Changing an antibody Fv against an adhesin operon regulatory protein

The target is the adhesin operon regulatory protein from unclassified Caudoviricetes: MKHLIQGQESKESLDLLMSLTSIRSDKMINALHRHYVDGLAIDHLVNGLNVDEANFRRVDKIINNTAETINNYNELQRSVK

The starting Fv, numbered sequentially along each chain, is: VH: EVQLVQSGAEVKKPGSSVKVSCKASGGSISDKFTNWVRQAPGQGLEWMGGIFAEFDAINYAQKFQGRVTITADESTSTAYMELSSLRSEDTAVYFCARPGTGGRWLFEIWGQGTMVTVSS VL: QSVLTQPPSASGTPGLRVTISCSGSSSKAGFFNFNWYQHLPGTAPKLLIHSNNKRASGVPDRFSGSKSGTSASLAISGLQSEDEADYYCAAVDKNGEPLVFGGGTKLTVL

In silico complex, binder last:
Amino acid sequence: MKHLIQGQESKESLDLLMSLTSIRSDKMINALHRHYVDGLAIDHLVNGLNVDEANFRRVDKIINNTAETINNYNELQRSVK
Amino acid sequence: EVQLVQSGAEVKKPGSSVKVSCKASGGSISDKFTNWVRQAPGQGLEWMGGIFAEFDAINYAQKFQGRVTITADESTSTAYMELSSLRSEDTAVYFCARPGTGGRWLFEIWGQGTMVTVSS
Amino acid sequence: QSVLTQPPSASGTPGLRVTISCSGSSSKAGFFNFNWYQHLPGTAPKLLIHSNNKRASGVPDRFSGSKSGTSASLAISGLQSEDEADYYCAAVDKNGEPLVFGGGTKLTVL
Repeated sequence: MKHLIQGQESKESLDLLMSLTSIRSDKMINALHRHYVDGLAIDHLVNGLNVDEANFRRVDKIINNTAETINNYNELQRSVK
Repeated sequence: EVQLVQSGAEVKKPGSSVKVSCKASGGSISDKFTNWVRQAPGQGLEWMGGIFAEFDAINYAQKFQGRVTITADESTSTAYMELSSLRSEDTAVYFCARPGTGGRWLFEIWGQGTMVTVSS
Repeated sequence: QSVLTQPPSASGTPGLRVTISCSGSSSKAGFFNFNWYQHLPGTAPKLLIHSNNKRASGVPDRFSGSKSGTSASLAISGLQSEDEADYYCAAVDKNGEPLVFGGGTKLTVL
């Protein structure tokens, strides 16, 4: 399920999410910033930045799963507290 | 520090077009989305569309699709919004806006606004 | 289409606290990052709060924001006469567009 919104995310929050993953490629990190912070669609990443679409979609799934896990953790914390 | 300076007020007849300019100084027009927002008298703010000129990425709000054209000229550091088939309800102040250091939708930098009056 | 609903008006007393609500129409409001703008008619809007609760540069700490479920709230403590303005919440829907503004709240300081 998609938990991050194109153009809506902050650099700080995206960097925190990435710190919880094994994503280390500078090209993929830049692609995530361009997409989620700057608001570029995937086809502009592919055509304008020579990003491999399949690899970006794999990395995107990882970061969205991480965001989902954090959201689920926060939901449980609110209901227990 | 980037500043946005817009063209002057315009009076237009129904059925005509208007083209409002938004010039960036102290920075580039092309390295972030430039957005267009309007406010009709007594109404709220309304996003119309935007352009990220470096990548030729252009988005329009559905309400304005087919009537609005957003462009940019990197050589003059200027974005443009053209609204065609003008009606009296298009009377509004038109703003350009862009992000500062934050994400696309954080409009930290605004032009001064351009009043467009549509009357017969 | 997502709709952001605000009360059309609010009032407060100098020195006290006022809150302005913003309700999203989508059950997935947890994907919305709510921003708040101050607008004095005749001027450009000014970003106050972004990412639900973060103040924009130069915004006094008496302005604060919060999100709960599908709703957002702007609070102004130590209310001052110059805070009399229109206030707009803004968010994108889960698809990343369009940007939607709330209908605006006219704040009167009495």

All structures and binding outcomes here are computational predictions that have not been tested experimentally.

The first mutant, heavy-chain R104→G in CDR-H3, is expected to make little difference. Arginine rests against target G7 and G39, while its backbone hydrogen-bonds to the backbones of target G7 and V37. Glycine keeps those bonds, though the packing goes, as does a salt bridge from heavy-chain K32 to target D38. The backbone may therefore matter more here than the side chain. The starting Fv remains the template, the design that receives the next change.

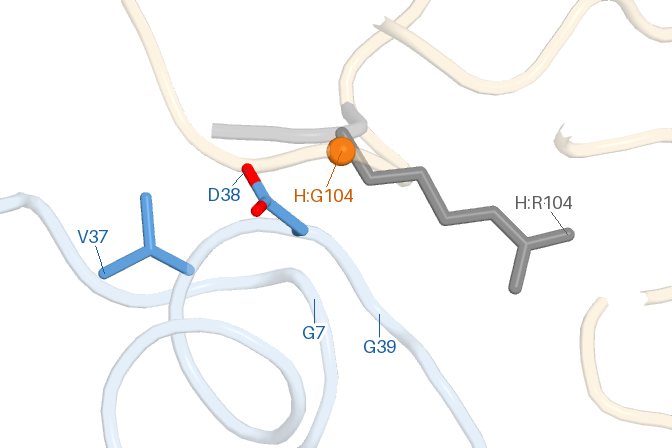
Heavy-chain R104→G with target G7, V37, D38 and G39, showing the old side chain in gray, the new in orange and target residues in blue. In every panel, a dashed line is a polar contact in that particular model; some don't hold up in repeat predictions, and the text doesn't count them.

Heavy-chain F52→Y/R104→S, in CDR-H2 and CDR-H3, is expected to hurt. Tyrosine preserves phenylalanine's contact with target D38 and L40 and adds a hydrogen bond to target R34. Serine keeps the backbone pairing and adds bonds to the target backbone at G7 and D38, but the heavy-chain K32 salt bridge disappears. The new polar contacts may not repay the cost of shedding water, although neither change can be blamed separately.

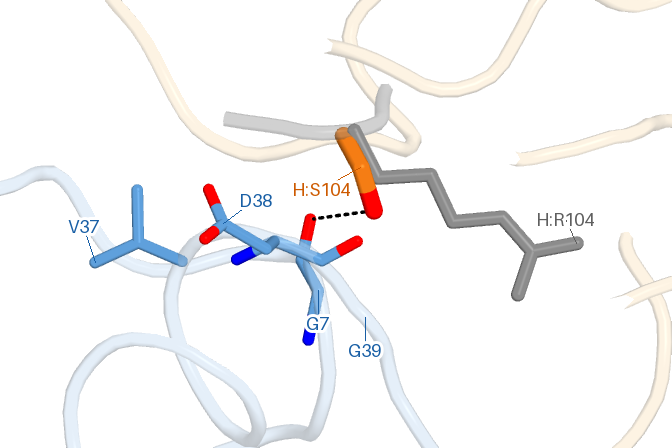
Heavy-chain R104→S with target G7, V37, D38 and G39.

In CDR-H3, heavy-chain W105→T is expected to hurt badly. Tryptophan lies against target G7, and with threonine the complex cannot be modeled reliably. Glycine leaves its backbone exposed, plausibly suiting a broad ring better than a short, branched side chain.

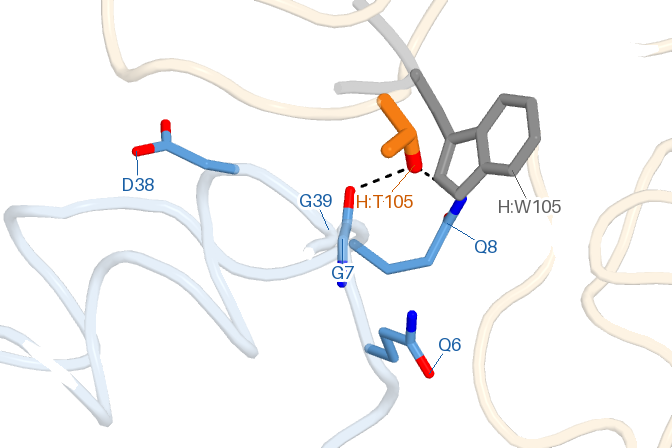
Heavy-chain W105→T with target Q6, G7, Q8, D38 and G39.

Light-chain N95→S, in CDR-L3, is expected to help. Neither asparagine nor serine touches the target consistently, so the contacts do not explain the gain. This mutant becomes the template.

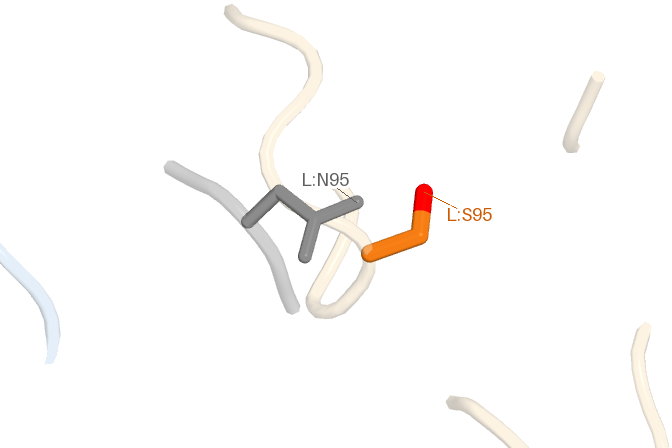
Light-chain N95→S, with the old binder overlaid on the new pose and no target residue close enough to draw.

Heavy-chain F33→G in CDR-H1 is expected to hurt considerably. The template's ring sits against target G39, whereas the mutant has no dependable binding arrangement. Glycine removes that cover and may also loosen the loop.

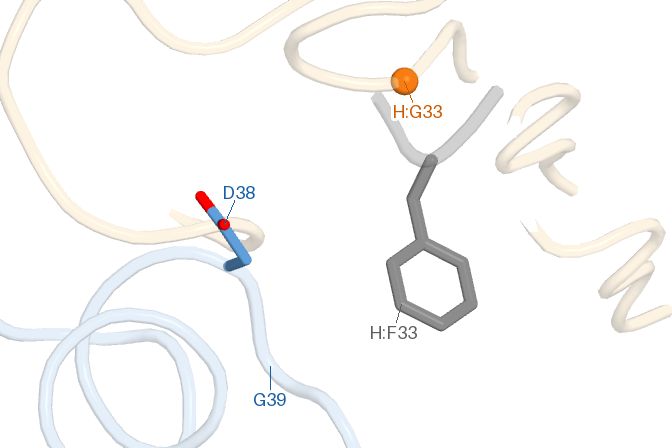
Heavy-chain F33→G with target D38 and G39.

Light-chain N33→Y/V92→A, spanning CDR-L1 and CDR-L3, is expected to help. Asparagine contacts target Q8, while the larger tyrosine reaches target I5 as well. Valine grazes those same residues, and alanine only brushes I5. Light-chain S51 also gains a hydrogen bond to target Q8. Trimming one side chain may make room for the other's ring, but their contributions cannot be separated. Both changes enter the template.

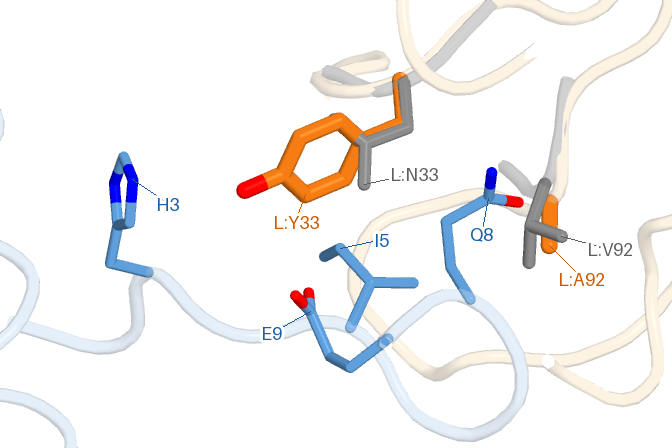
Light-chain N33→Y/V92→A with target H3, I5, Q8 and E9.

In CDR-L1, light-chain A29→V is expected to hurt greatly. Neither residue makes lasting contact with the target, and heavy-chain R104 even gains a hydrogen bond to the backbone of target G39. The contacts leave the loss unexplained, though valine might crowd its own loop.

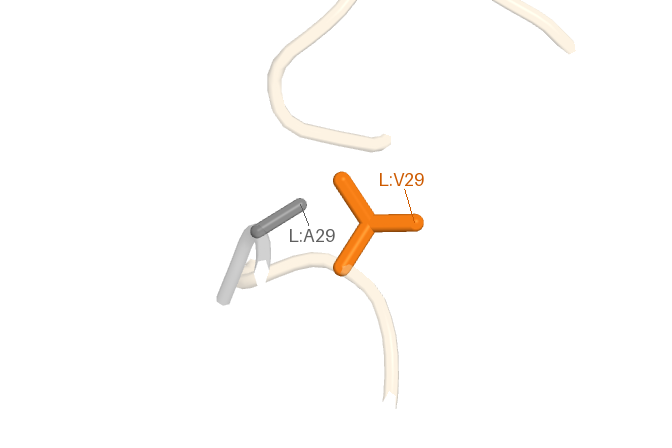
Light-chain A29→V, with no target residue near enough to show.

Heavy-chain R104→H is expected to hurt severely. Histidine retains the backbone bonds to target G7 and V37 and the packing against G7 and G39, and adds contact with target D38. No lost contact accounts for this. Since glycine is tolerated in an earlier template, a rigid ring near the backbone may be a greater problem than losing arginine's charge.

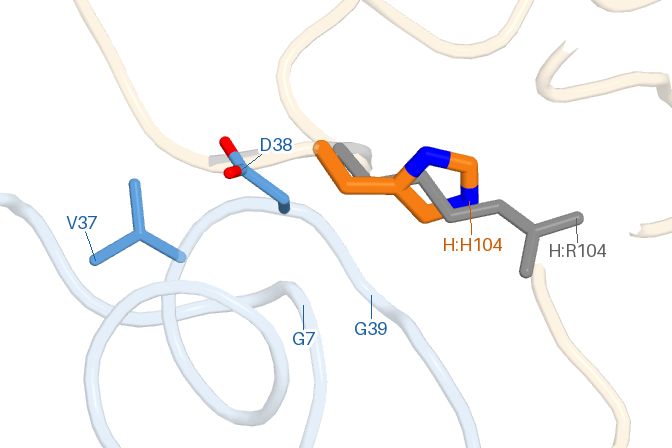
Heavy-chain R104→H with target G7, V37, D38 and G39.

Further along CDR-H3, heavy-chain L106→M is expected to hurt. Both side chains only skim target Q8, but the mutant loses the hydrogen bond between that glutamine and light-chain S51. Leucine may help shape the surroundings of Q8 in a way the more flexible methionine does not.

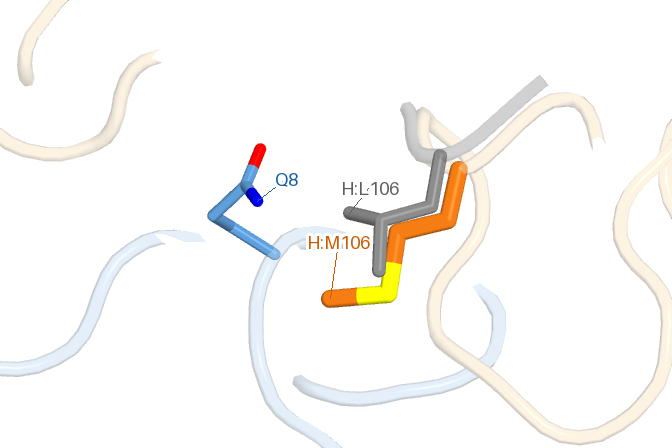
Heavy-chain L106→M with target Q8.

The CDR-H2 change heavy-chain F55→R is expected to hurt a great deal. Phenylalanine nestles against target R34, L40 and L49. Arginine keeps L40 and forms a backbone hydrogen bond to target H44, but leaves L49 and brings its positive charge near that of R34. Heavy-chain A57 also loses contact with H44. Charge repulsion and poorer coverage of the leucines probably outweigh the new bond.

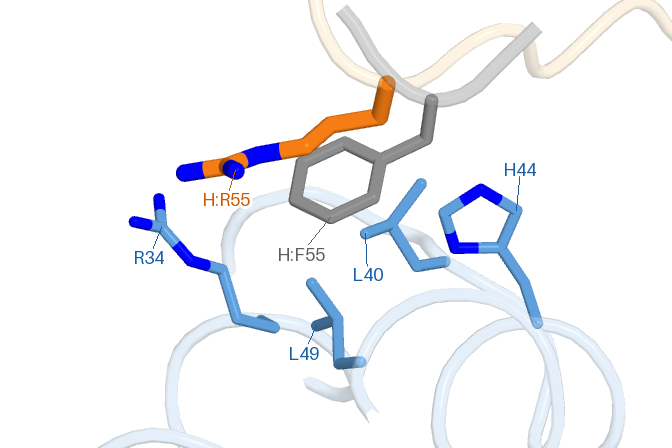
Heavy-chain F55→R with target R34, L40, H44 and L49.

Together, heavy-chain R104→E/light-chain Y33→I are expected to hurt sharply. In the template, arginine engages target G7, V37 and G39, and tyrosine covers target I5 and Q8. The mutant cannot be placed on the target with confidence. Glutamate might be repelled by target D38 and isoleucine might lack the ring's reach, but either could dominate.

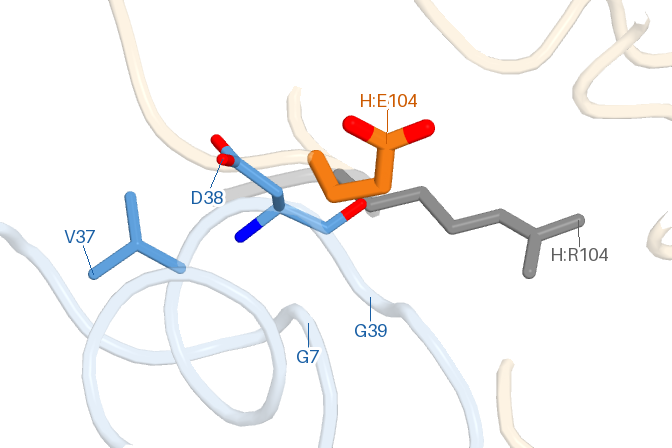
Heavy-chain R104→E with target G7, V37, D38 and G39.

Heavy-chain G103→A in CDR-H3 is expected to help. Glycine lightly touches target G7, E9 and V37, whereas alanine settles against target Q8. New hydrogen bonds join light-chain Y33 to target E9 and the light-chain A92 backbone to Q8. Heavy-chain F55 trades contact with target R34 for G48, while heavy-chain F33 eases off target G39 and heavy-chain W105 loses a bond to the target Q6 backbone. The added methyl group seems to fill a small gap and shift the wider fit. The template takes on this change.

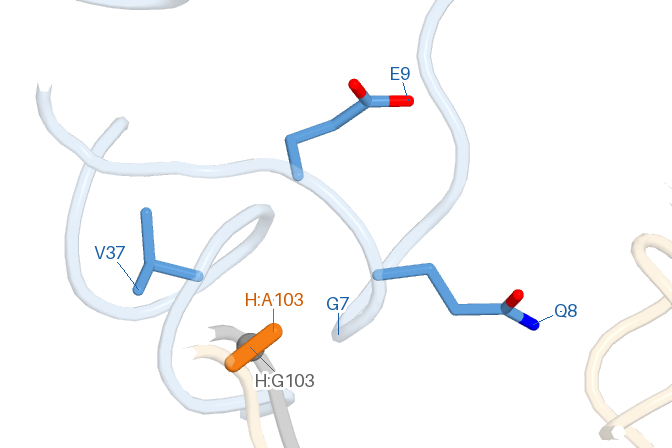
Heavy-chain G103→A with target G7, Q8, E9 and V37.

Within CDR-H1, heavy-chain D31→E/F33→G is expected to hurt badly. The template's aspartate only grazes target R34, and its phenylalanine now just brushes target D38 and G39, yet the mutant yields no trustworthy complex. The earlier result for F33→G alone makes it the likelier cause, perhaps because the ring supports the antibody's own loops.

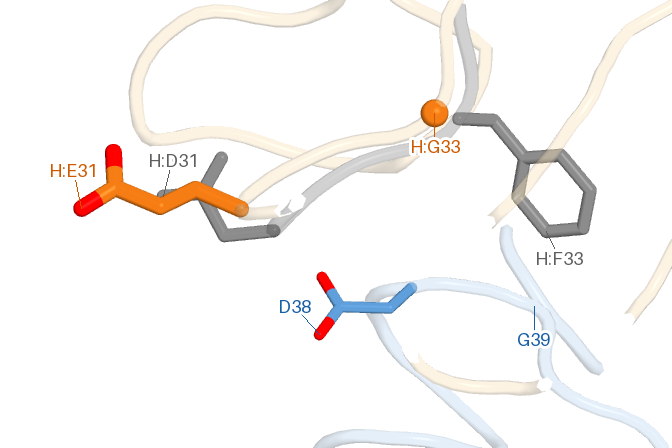
Heavy-chain D31→E/F33→G, overlaid on the earlier design's pose, with target D38 and G39.

Heavy-chain G102→P in CDR-H3 is expected to hurt greatly. Glycine makes only glancing contact with target V37, and with proline the binding geometry becomes uncertain. Proline restricts the backbone and removes its amide hydrogen, which may distort the stretch that pairs with the target.

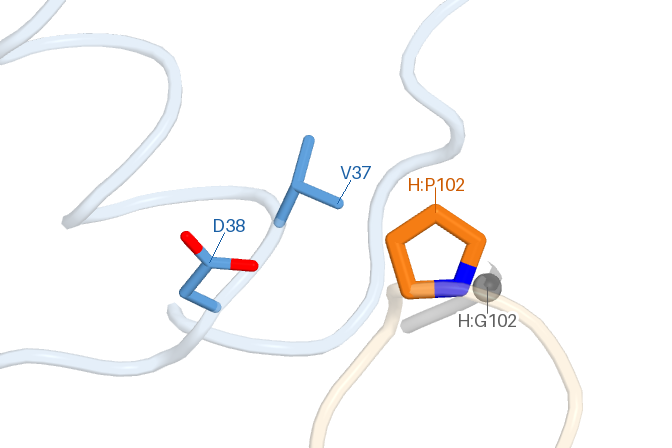
Heavy-chain G102→P with target V37 and D38.

The combination heavy-chain F52→K/light-chain K94→L is expected to hurt severely. The template's phenylalanine lies on target D38 and L40, and its CDR-L3 lysine on target I5. No reliable model of the mutant complex emerges. A charged side chain may be a poor substitute for the ring beside L40, even with acidic D38 nearby, though the light-chain change could also be responsible.

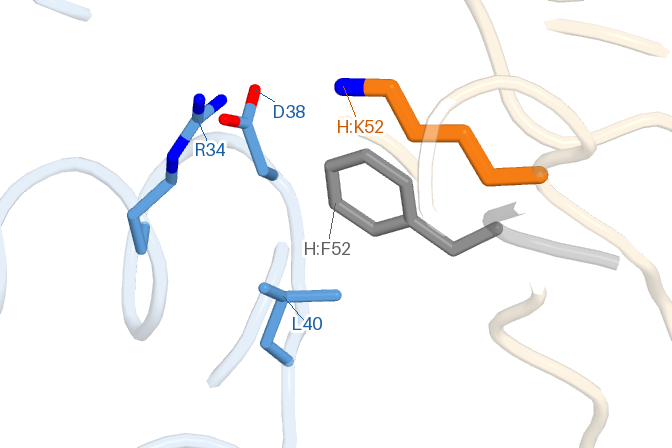
Heavy-chain F52→K with target R34, D38 and L40.

Heavy-chain D31→E/light-chain F32→S, in the first CDR of each chain, is expected to be roughly neutral. Glutamate, like aspartate, hardly reaches target R34, and serine reduces phenylalanine's contact with target I5 to a light touch. Both positions appear tolerant, unless opposing effects cancel. The template is unchanged.

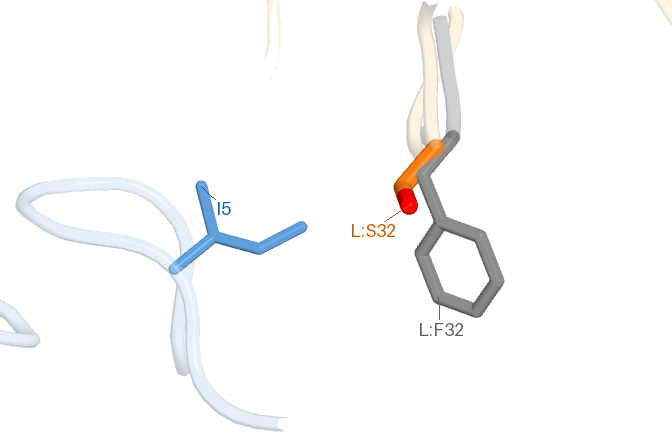
Light-chain F32→S with target I5.

Heavy-chain F52→Q/G102→L is expected to hurt. Glutamine holds on to target L40 but gives up D38, and leucine lacks even glycine's faint contact with target V37. Heavy-chain F33 newly reaches L40, apparently without making up the difference. The missing ring, the less flexible CDR-H3 backbone, or both may be at fault.

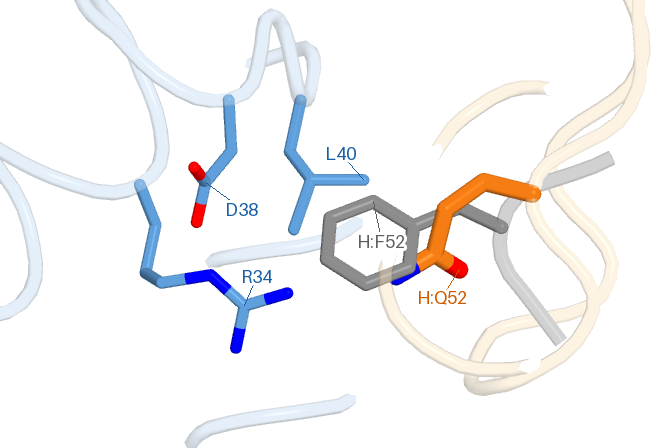
Heavy-chain F52→Q with target R34, D38 and L40.

The best design carries light-chain N33→Y/V92→A/N95→S and heavy-chain G103→A. Its interface is modeled with confidence, and it is predicted to bind far better than the starting Fv.

Its sequence is: VH: EVQLVQSGAEVKKPGSSVKVSCKASGGSISDKFTNWVRQAPGQGLEWMGGIFAEFDAINYAQKFQGRVTITADESTSTAYMELSSLRSEDTAVYFCARPGTGARWLFEIWGQGTMVTVSS VL: QSVLTQPPSASGTPGLRVTISCSGSSSKAGFFYFNWYQHLPGTAPKLLIHSNNKRASGVPDRFSGSKSGTSASLAISGLQSEDEADYYCAAADKSGEPLVFGGGTKLTVL

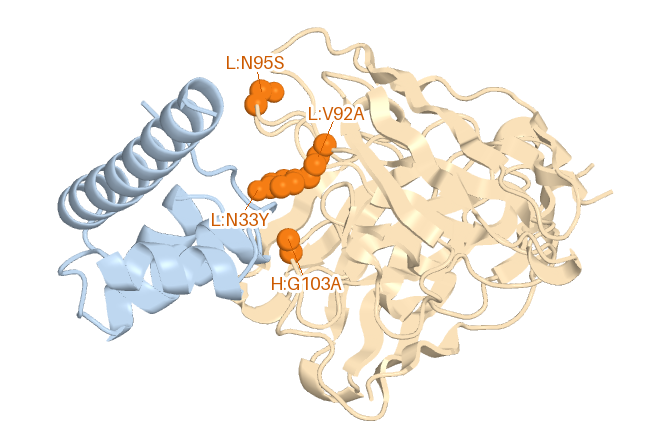
The whole final complex, with the target pale blue, the binder pale orange and side chains that differ from the start as orange spheres.

The predictions favor a binder that pairs its backbone at heavy-chain 104 with target G7 and V37, with arginine or glycine tolerated there. Around it they favor aromatic side chains: heavy-chain W105 near target G7, heavy-chain F33 near target G39, and heavy-chain F52 and F55 across target D38, L40 and L49. Heavy-chain K32 and E54 complement the charges of target D38 and R34. Near target Q8 and E9, the preference is for alanine at heavy-chain 103, leucine at heavy-chain 106, and light-chain Y33 together with a small A92. Away from direct contact, serine is favored at light-chain 95.

The models argue against stripping the rings from heavy-chain 33 or 105, putting positive charge at heavy-chain 55, or placing proline at heavy-chain 102, histidine at heavy-chain 104 or valine at light-chain 29. An extra hydrogen bond alone is a poor guide to predicted binding, and residues that hardly meet the target can still matter greatly.